Scientist: The starting design is a nanobody against a TNase-like domain-containing protein from Alphaproteobacteria.

The target sequence is: MFSSLILLAAASQCVAYVHDGDTLKRCDGQRLRLALIDAPEVAGSPSCQPRKRTTHWCDNAKGQAAKAALQRFMASGPVTIKYIGQQDFYGRPLVKVIVDGKDAGDYLIARGLARRWAR

The nanobody sequence is: EVQLLESGGGEVQPGGSLRLSCAASGFTFSFPNMHWYRQAPGKQREWVSTIVDSGIAGYASSVKGRFTISRDNAKNTLYLQMSSLRAEDTAVYYCAKPRGAFLVIGSPTYWGQGTLVTVKP

Here is the predicted structure of the unmutated complex.
Amino acid sequence: MFSSLILLAAASQCVAYVHDGDTLKRCDGQRLRLALIDAPEVAGSPSCQPRKRTTHWCDNAKGQAAKAALQRFMASGPVTIKYIGQQDFYGRPLVKVIVDGKDAGDYLIARGLARRWAR
Amino acid sequence: EVQLLESGGGEVQPGGSLRLSCAASGFTFSFPNMHWYRQAPGKQREWVSTIVDSGIAGYASSVKGRFTISRDNAKNTLYLQMSSLRAEDTAVYYCAKPRGAFLVIGSPTYWGQGTLVTVKP
């Protein structure tokens, strides 16, 4: 079943929503990870379970703010998604997100809503 | 099926104003970000403005301060209020809905048929 409009099967470039401050969800369900940054995880995230020592930044209020800021950044104009060609530990493709020549990661870091992740 | 129909174009003198409308159907209008593009004769289609579901708007530098995008979700209609029009604003204006939530370069996009705006020299 097809729309009468021309459909381009560019699944790699179709974003359904912002999952959190460093994660996007593609229209096909694949999650994408913003390269080289870490945004705060919300309370109840699997990464923030009580059991322990984690390298994850857990801060529910900043996590919600980071998600909203990324949404606003991506809505501010045409978005370029650059695939780095690598994946994170969980198999999510790493990407850079660029609007008007500005990087989303840099935008979030400047606002205190993400920090540089150097693995 | 997604349908977008632009209207409100016409001829106008420099410095004049027009309001464009885009009637939308075939999707839940209140969710997607909606966009205006334009195409001048012999040029590539270029982005003009975006409005998100919350009402926050973005503009190309060439139109910022002169154009205002808005939406009326009860009427499934997107608007572009254009003022201080200049000869370089002459173009066919299109409303657009991306398949996803954001206007990503290379992603599928639904377009209307366009409405012509002519700013007389």

How does it sit on the target?

Colleague: All structures here are models, and every effect on binding is an estimate that no experiment has checked. Numbering is sequential along each chain, with no antibody scheme.

CDR3 supplies most of the interface. Its backbone hydrogen-bonds to the target's backbone, from A101 to target V15 and from L103 and I105 to target V79. Binder F102 nestles among target V15, Y17, V18, Q71, M74 and A75, while binder V104 lies against target Q13, V79 and I81. Nearby, binder R99 meets target C14 and binder S107 meets target Q13. In CDR2, V52 and I56 rest on a target helix at A75 and R72, and framework W47 covers target G77 and P78.

Scientist: Call the best design so far the parent. What does I105V do to it?

Colleague: Computed binding stays about level. Valine gives up isoleucine's packing against target P78 and V79 but keeps the backbone hydrogen bond to V79, and binder P108 picks up target L7. The backbone may matter more here than the side chain. The parent keeps isoleucine.

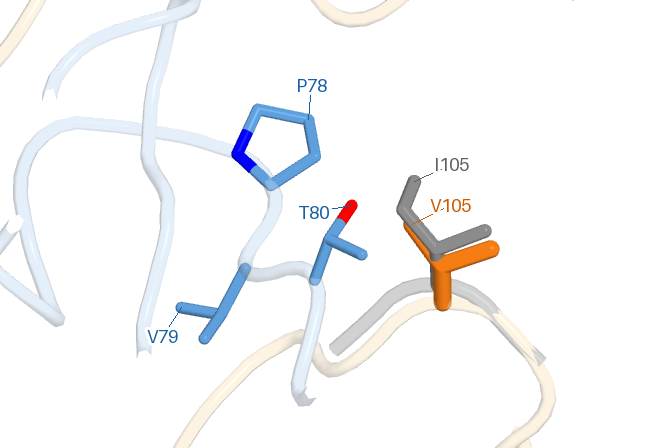
I105V beside target P78, V79 and T80, with the old side chain gray, the new one orange and target residues blue. Here and below, any dashes link polar atoms that lie close in one sampled model; a bond that most other predictions lack is treated as absent in the text.

Scientist: What about G106E, next along CDR3?

Colleague: Computed binding goes down. Glycine only grazes target A10 and Q13, and the mutant cannot be placed reliably. The loop may need glycine's small size or its freedom to take unusual backbone angles, and glycine stays.

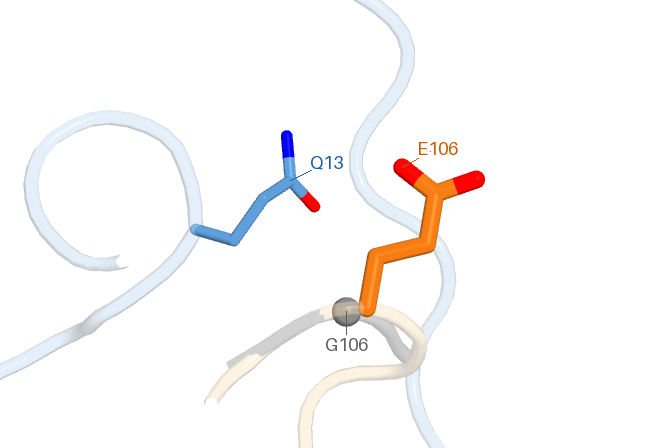
G106E shown with target Q13.

Scientist: And V52L, in CDR2?

Colleague: That mutant is more likely to bind, by the model, and becomes the parent. Leucine rests on target A75 as valine does. Around it, binder T50 gains packing on A75 and a hydrogen bond to its backbone, and binder Y37 reaches target P78. The longer hydrophobic side chain may seat this face of the nanobody better against the helix.

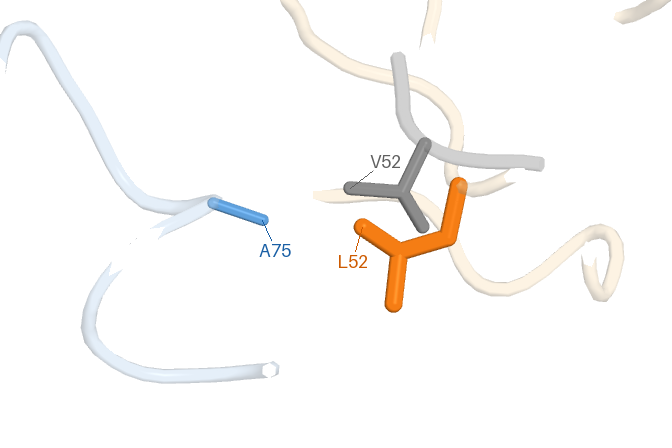
V52L next to target A75.

Scientist: How does V104A fare?

Colleague: Computed binding drops steeply, so valine stays. In the parent it fits against target Q13, V79 and I81, whereas the alanine mutant has no dependable pose. A lone methyl group probably leaves too much of that largely hydrophobic patch unfilled.

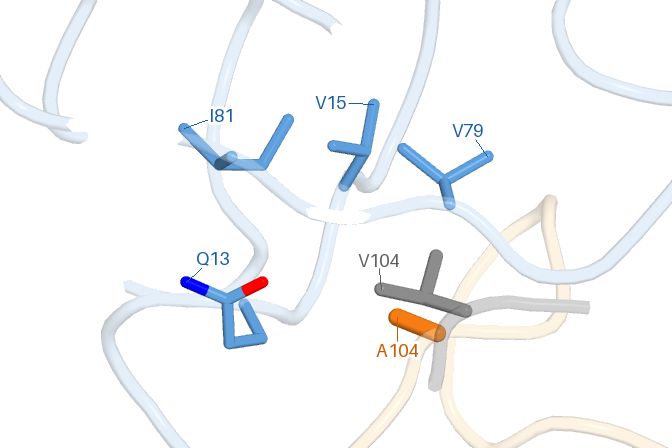
V104A among target Q13, V15, V79 and I81.

Scientist: What happens with S107I?

Colleague: By the model, it is much less likely to bind, and it is set aside. Serine lies against target Q13, and with isoleucine the arrangement of the complex is uncertain. A branched, nonpolar side chain may be a poor match for this spot beside a polar glutamine.

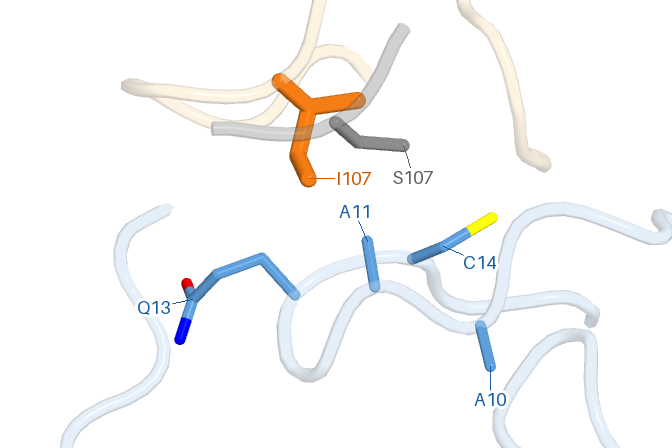
S107I with target A10, A11, Q13 and C14.

Scientist: And G106H?

Colleague: Computed binding falls a long way, and the parent stands. Glycine just brushes target Q13, and the histidine mutant settles into no clear pose. Two quite different side chains have now done badly here, which suggests a constraint on space or loop shape.

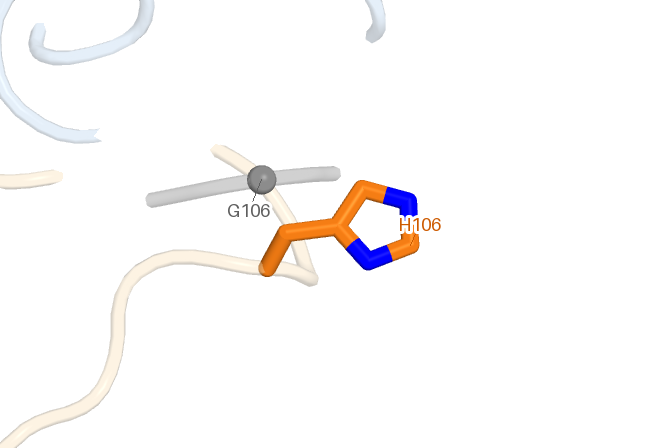
G106H in the binder, with no target residue near enough to draw.

Scientist: What does L103A do?

Colleague: Computed binding goes up, and this mutant is the new parent. Going into this change, leucine's one steady contact is its backbone hydrogen bond to target V79, which alanine keeps, so the large side chain seems dispensable. The contacts don't explain the gain, though. Binder Y37 leaves target P78, and target A75 loses both the hydrogen bond from binder T50 and the packing from binder F102.

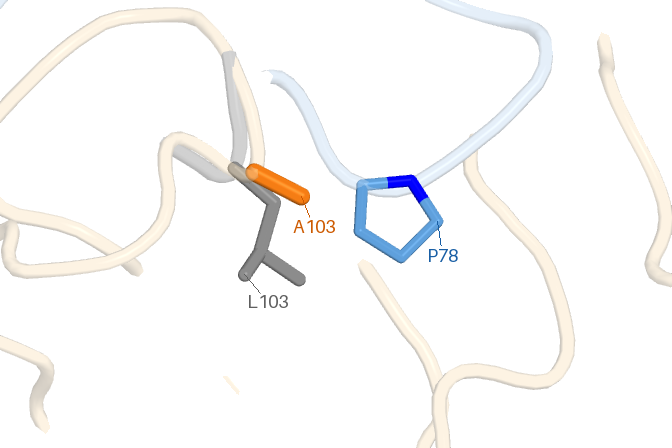
L103A near target P78.

Scientist: What about R99I+S107D+P108E, all in CDR3?

Colleague: Computed binding rises sharply, and all three changes carry forward. Isoleucine takes over arginine's contact with target C14. Aspartate sits snugly against target Q13 and C14, which the parent's serine only skims, while glutamate has less contact with target A10 than proline does. A hydrophobic side chain by the cysteine and a short polar one by the glutamine are plausible matches, and the loop also becomes more negative. No single change can be given the credit.

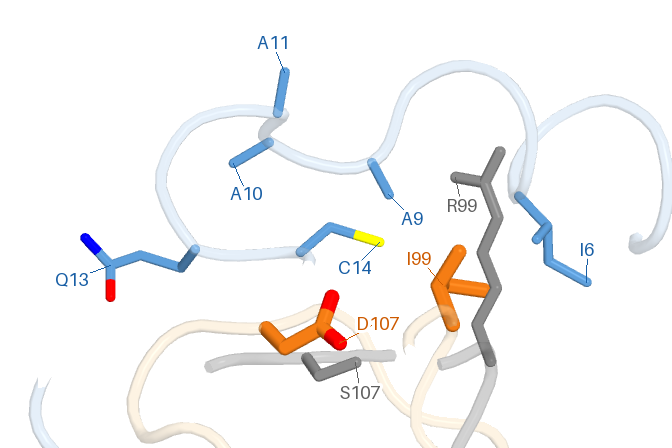
R99I and S107D with target I6, A9, A10, A11, Q13 and C14.

Scientist: How does G100R+G106L+D107R compare?

Colleague: It is far less likely to bind, by the model, and none of it is kept. In the parent, G100 lightly touches target C14, V15 and C27, G106 grazes target Q13, and D107 rests on target Q13 and C14. The mutant has no trustworthy placement. Losing either glycine could distort the loop, and the added positive charge could also hurt, but these effects can't be separated.

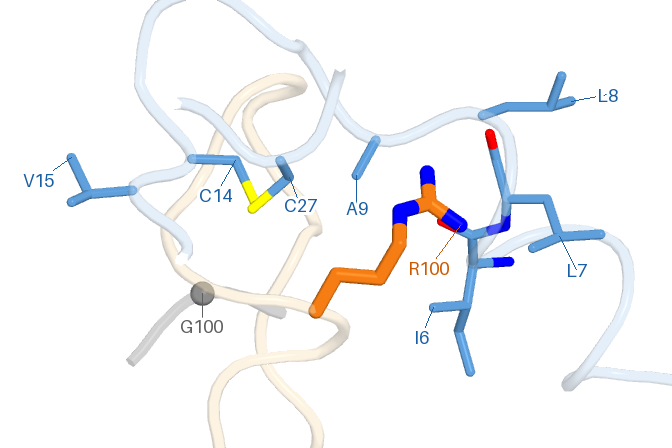
G100R, overlaid on the parent's pose, with target residues including C14, V15 and C27.

Scientist: And L52H+I56L+V104L?

Colleague: Computed binding goes down heavily, leaving the parent in place. These changes alter L52 on target Q71 and A75, I56 on target R72, and V104 on target Q13 and V79. Histidine adds polarity and the leucines change the branching, so any of them might spoil the fit. No reliable pose emerges to show which.

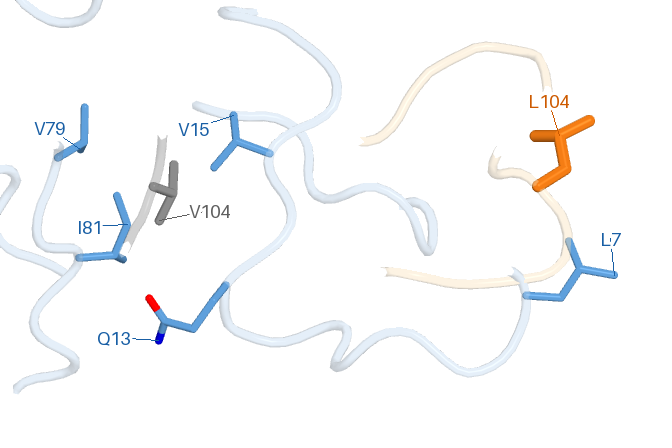
V104L, overlaid on the parent's pose, with target L7, Q13, V15, V79 and I81.

Scientist: What does I99E do?

Colleague: The model makes it much less likely to bind, so isoleucine remains. Glutamate still contacts target C14, and binder V104 gains target I81, but binder T50 loses target A75 and binder L52 loses target Q71. A carboxylate is probably costly to hold against this nonpolar spot. Extra negative charge on CDR3 is evidently not favored everywhere.

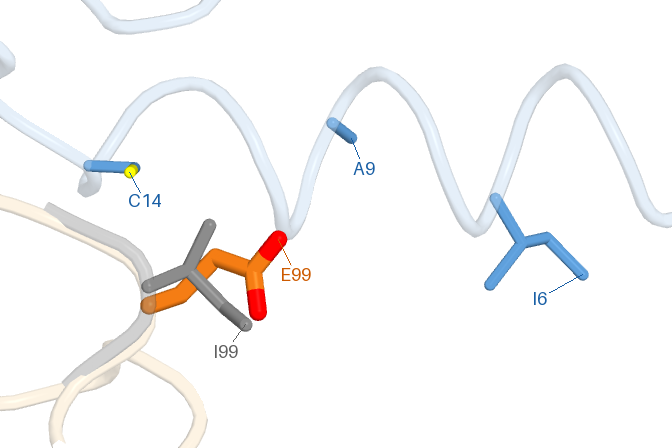
I99E beside target I6, A9 and C14.

Scientist: What about G58A+F102I+I105L?

Colleague: There is a large fall in computed binding, and the parent is retained. Its G58 skims target A75, F102 sits among target V15, V18, Q71 and M74, and I105 lies along target P78 and V79 with a backbone hydrogen bond to V79. The mutant's position is unresolved. Losing the aromatic ring is one plausible cause, but this mutant alone can't assign blame.

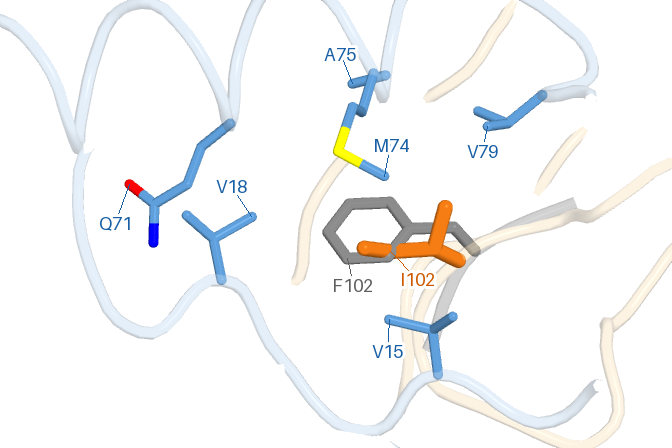
F102I among target V15, V18, Q71, M74, A75 and V79.

Scientist: How does I105Y fare?

Colleague: It is about as likely to bind as the parent, by the model, and isn't adopted. Tyrosine preserves the packing against target P78 and V79 and the backbone bond to V79, and extends to target T80. There appears to be room for a ring, with little reward for the added contact.

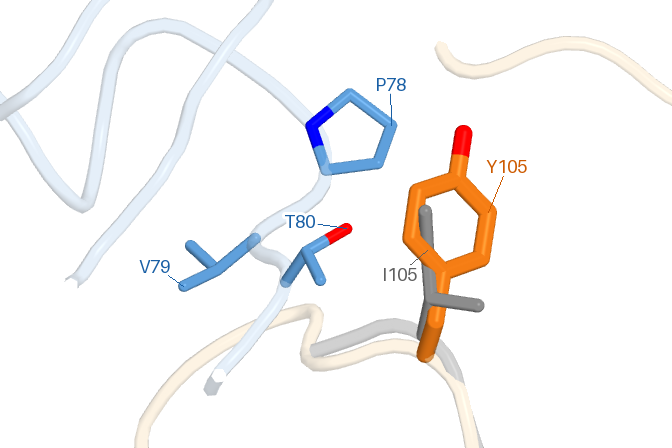
I105Y alongside target P78, V79 and T80.

Scientist: What happens with F102P?

Colleague: Computed binding plunges, and phenylalanine is kept. Its ring fills a mostly hydrophobic hollow formed by target V15, V18, Q71 and M74, while the proline mutant finds no convincing pose. Proline probably cannot reach as deep, and its rigid backbone may disturb the hydrogen bonds made by binder A101 and A103 on either side.

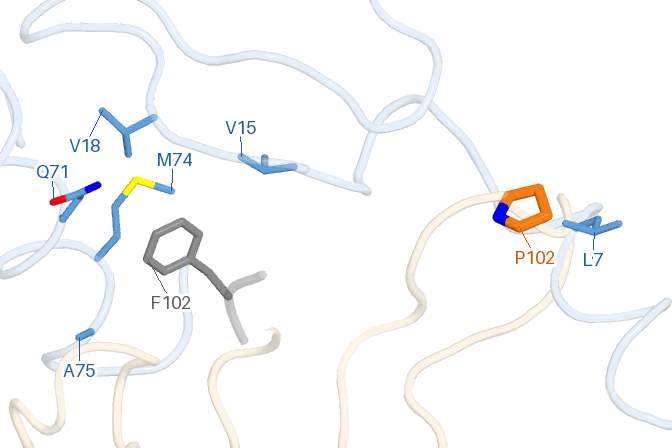
F102P, overlaid on the parent's pose, with target L7, V15, V18, Q71, M74 and A75.

Scientist: And I105E?

Colleague: Computed binding is essentially unchanged, and isoleucine stays. Glutamate keeps the contact with target P78 and the backbone bond to target V79, while trading packing on V79 for a hydrogen bond to target T80. With smaller, aromatic and charged side chains all tolerated, the shared backbone bond looks like this position's main contribution.

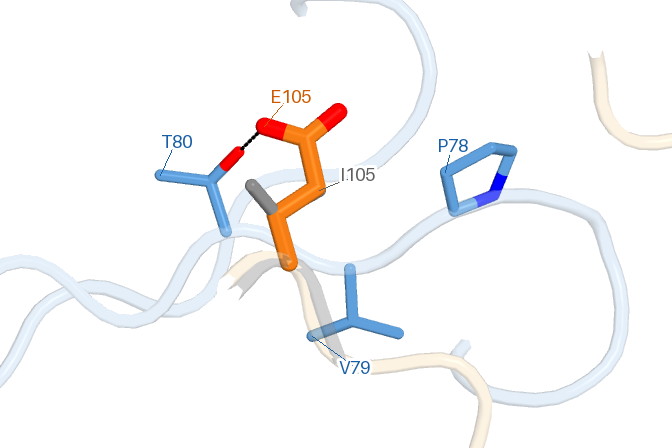
I105E beside target P78, V79 and T80.

Scientist: What does G58A, in CDR2, do on its own?

Colleague: Computed binding goes down by a wide margin, so the parent keeps glycine. Glycine only brushes target A75, whereas alanine presses against target R72. Binder W47 leaves target P78 to pack on A75 and hydrogen-bond to its backbone, and binder F102 gains A75 while binder L52 loses it. Even one added methyl group seems enough to shift how the nanobody sits on the helix.

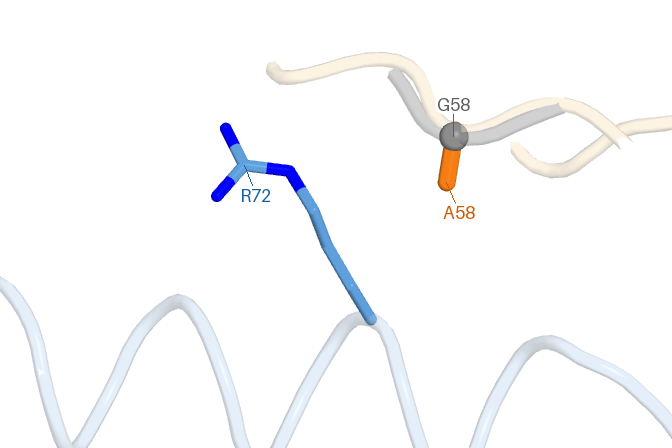
G58A near target R72, with the parent overlaid on the mutant's pose.

Scientist: How about L52R?

Colleague: That mutant is far less likely to bind, by the model, and leucine stays. Arginine retains the packing on target Q71 and A75 and adds a hydrogen bond to Q71. Elsewhere, binder V104 gains target I81 and binder T50 loses target A75. The new bond probably doesn't repay the cost of fitting a long, charged side chain against the helix.

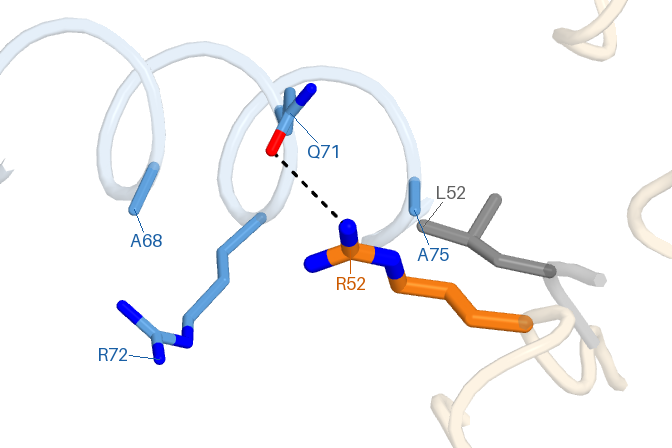
L52R with target A68, Q71, R72 and A75.

Scientist: And I99L+G100R+Y110V, in CDR3?

Colleague: Computed binding drops greatly, and none of these changes is kept. In the parent, I99 rests on target C14, G100 skims target C14, V15 and C27, and Y110 makes no lasting contact with the target. The mutant can't be placed with any certainty. G100R appears in two mutants that fare badly, which hints at limited room there, but it is never changed alone.

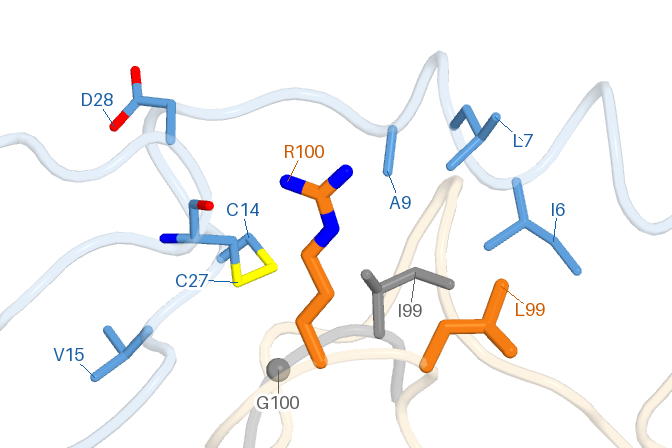
G100R and I99L, overlaid on the parent's pose, with target residues including C14, V15, C27 and D28.

Scientist: Which design comes out best overall?

Colleague: The one carrying V52L+R99I+L103A+S107D+P108E. Its computed binding is far above that of the starting design, and its interface is predicted with confidence.

Its sequence is: EVQLLESGGGEVQPGGSLRLSCAASGFTFSFPNMHWYRQAPGKQREWVSTILDSGIAGYASSVKGRFTISRDNAKNTLYLQMSSLRAEDTAVYYCAKPIGAFAVIGDETYWGQGTLVTVKP

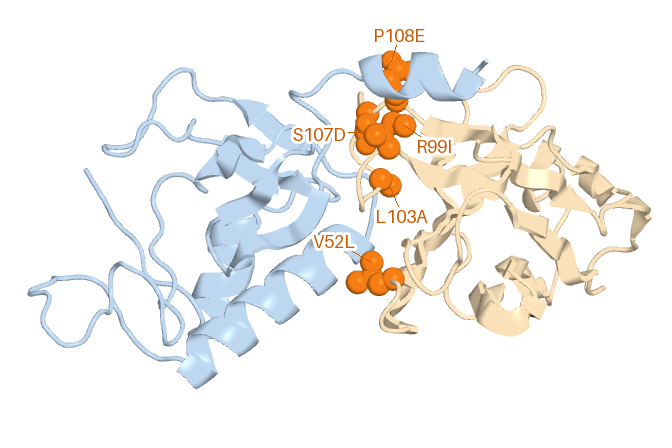
The whole final complex, with the target pale blue, the binder pale orange and side chains that differ from the start as orange spheres.

Scientist: So what does this target want from a binder?

Colleague: The predictions favor a CDR3 whose backbone pairs with target V15 and V79 through binder positions 101, 103 and 105. Alanine is enough at 103, and 105 accepts varied side chains. The hydrophobic anchors appear to be F102, with its ring among target V15, V18, Q71 and M74, and V104, against target Q13 and V79. Near target Q13 and C14, the model prefers isoleucine at 99 and aspartate at 107, together with glutamate at 108, though their separate shares are unknown. On the helix it favors leucine at 52, with binder T50, I56 and W47 making the neighboring contacts.

The predictions argue against replacing the binder's glycines at 58 and 106, shrinking V104 or putting proline at 102. They also disfavor arginine at 52, glutamate at 99 and isoleucine at 107. An added contact or hydrogen bond is not enough to raise computed binding, and matching each spot's size and polarity seems to count for more.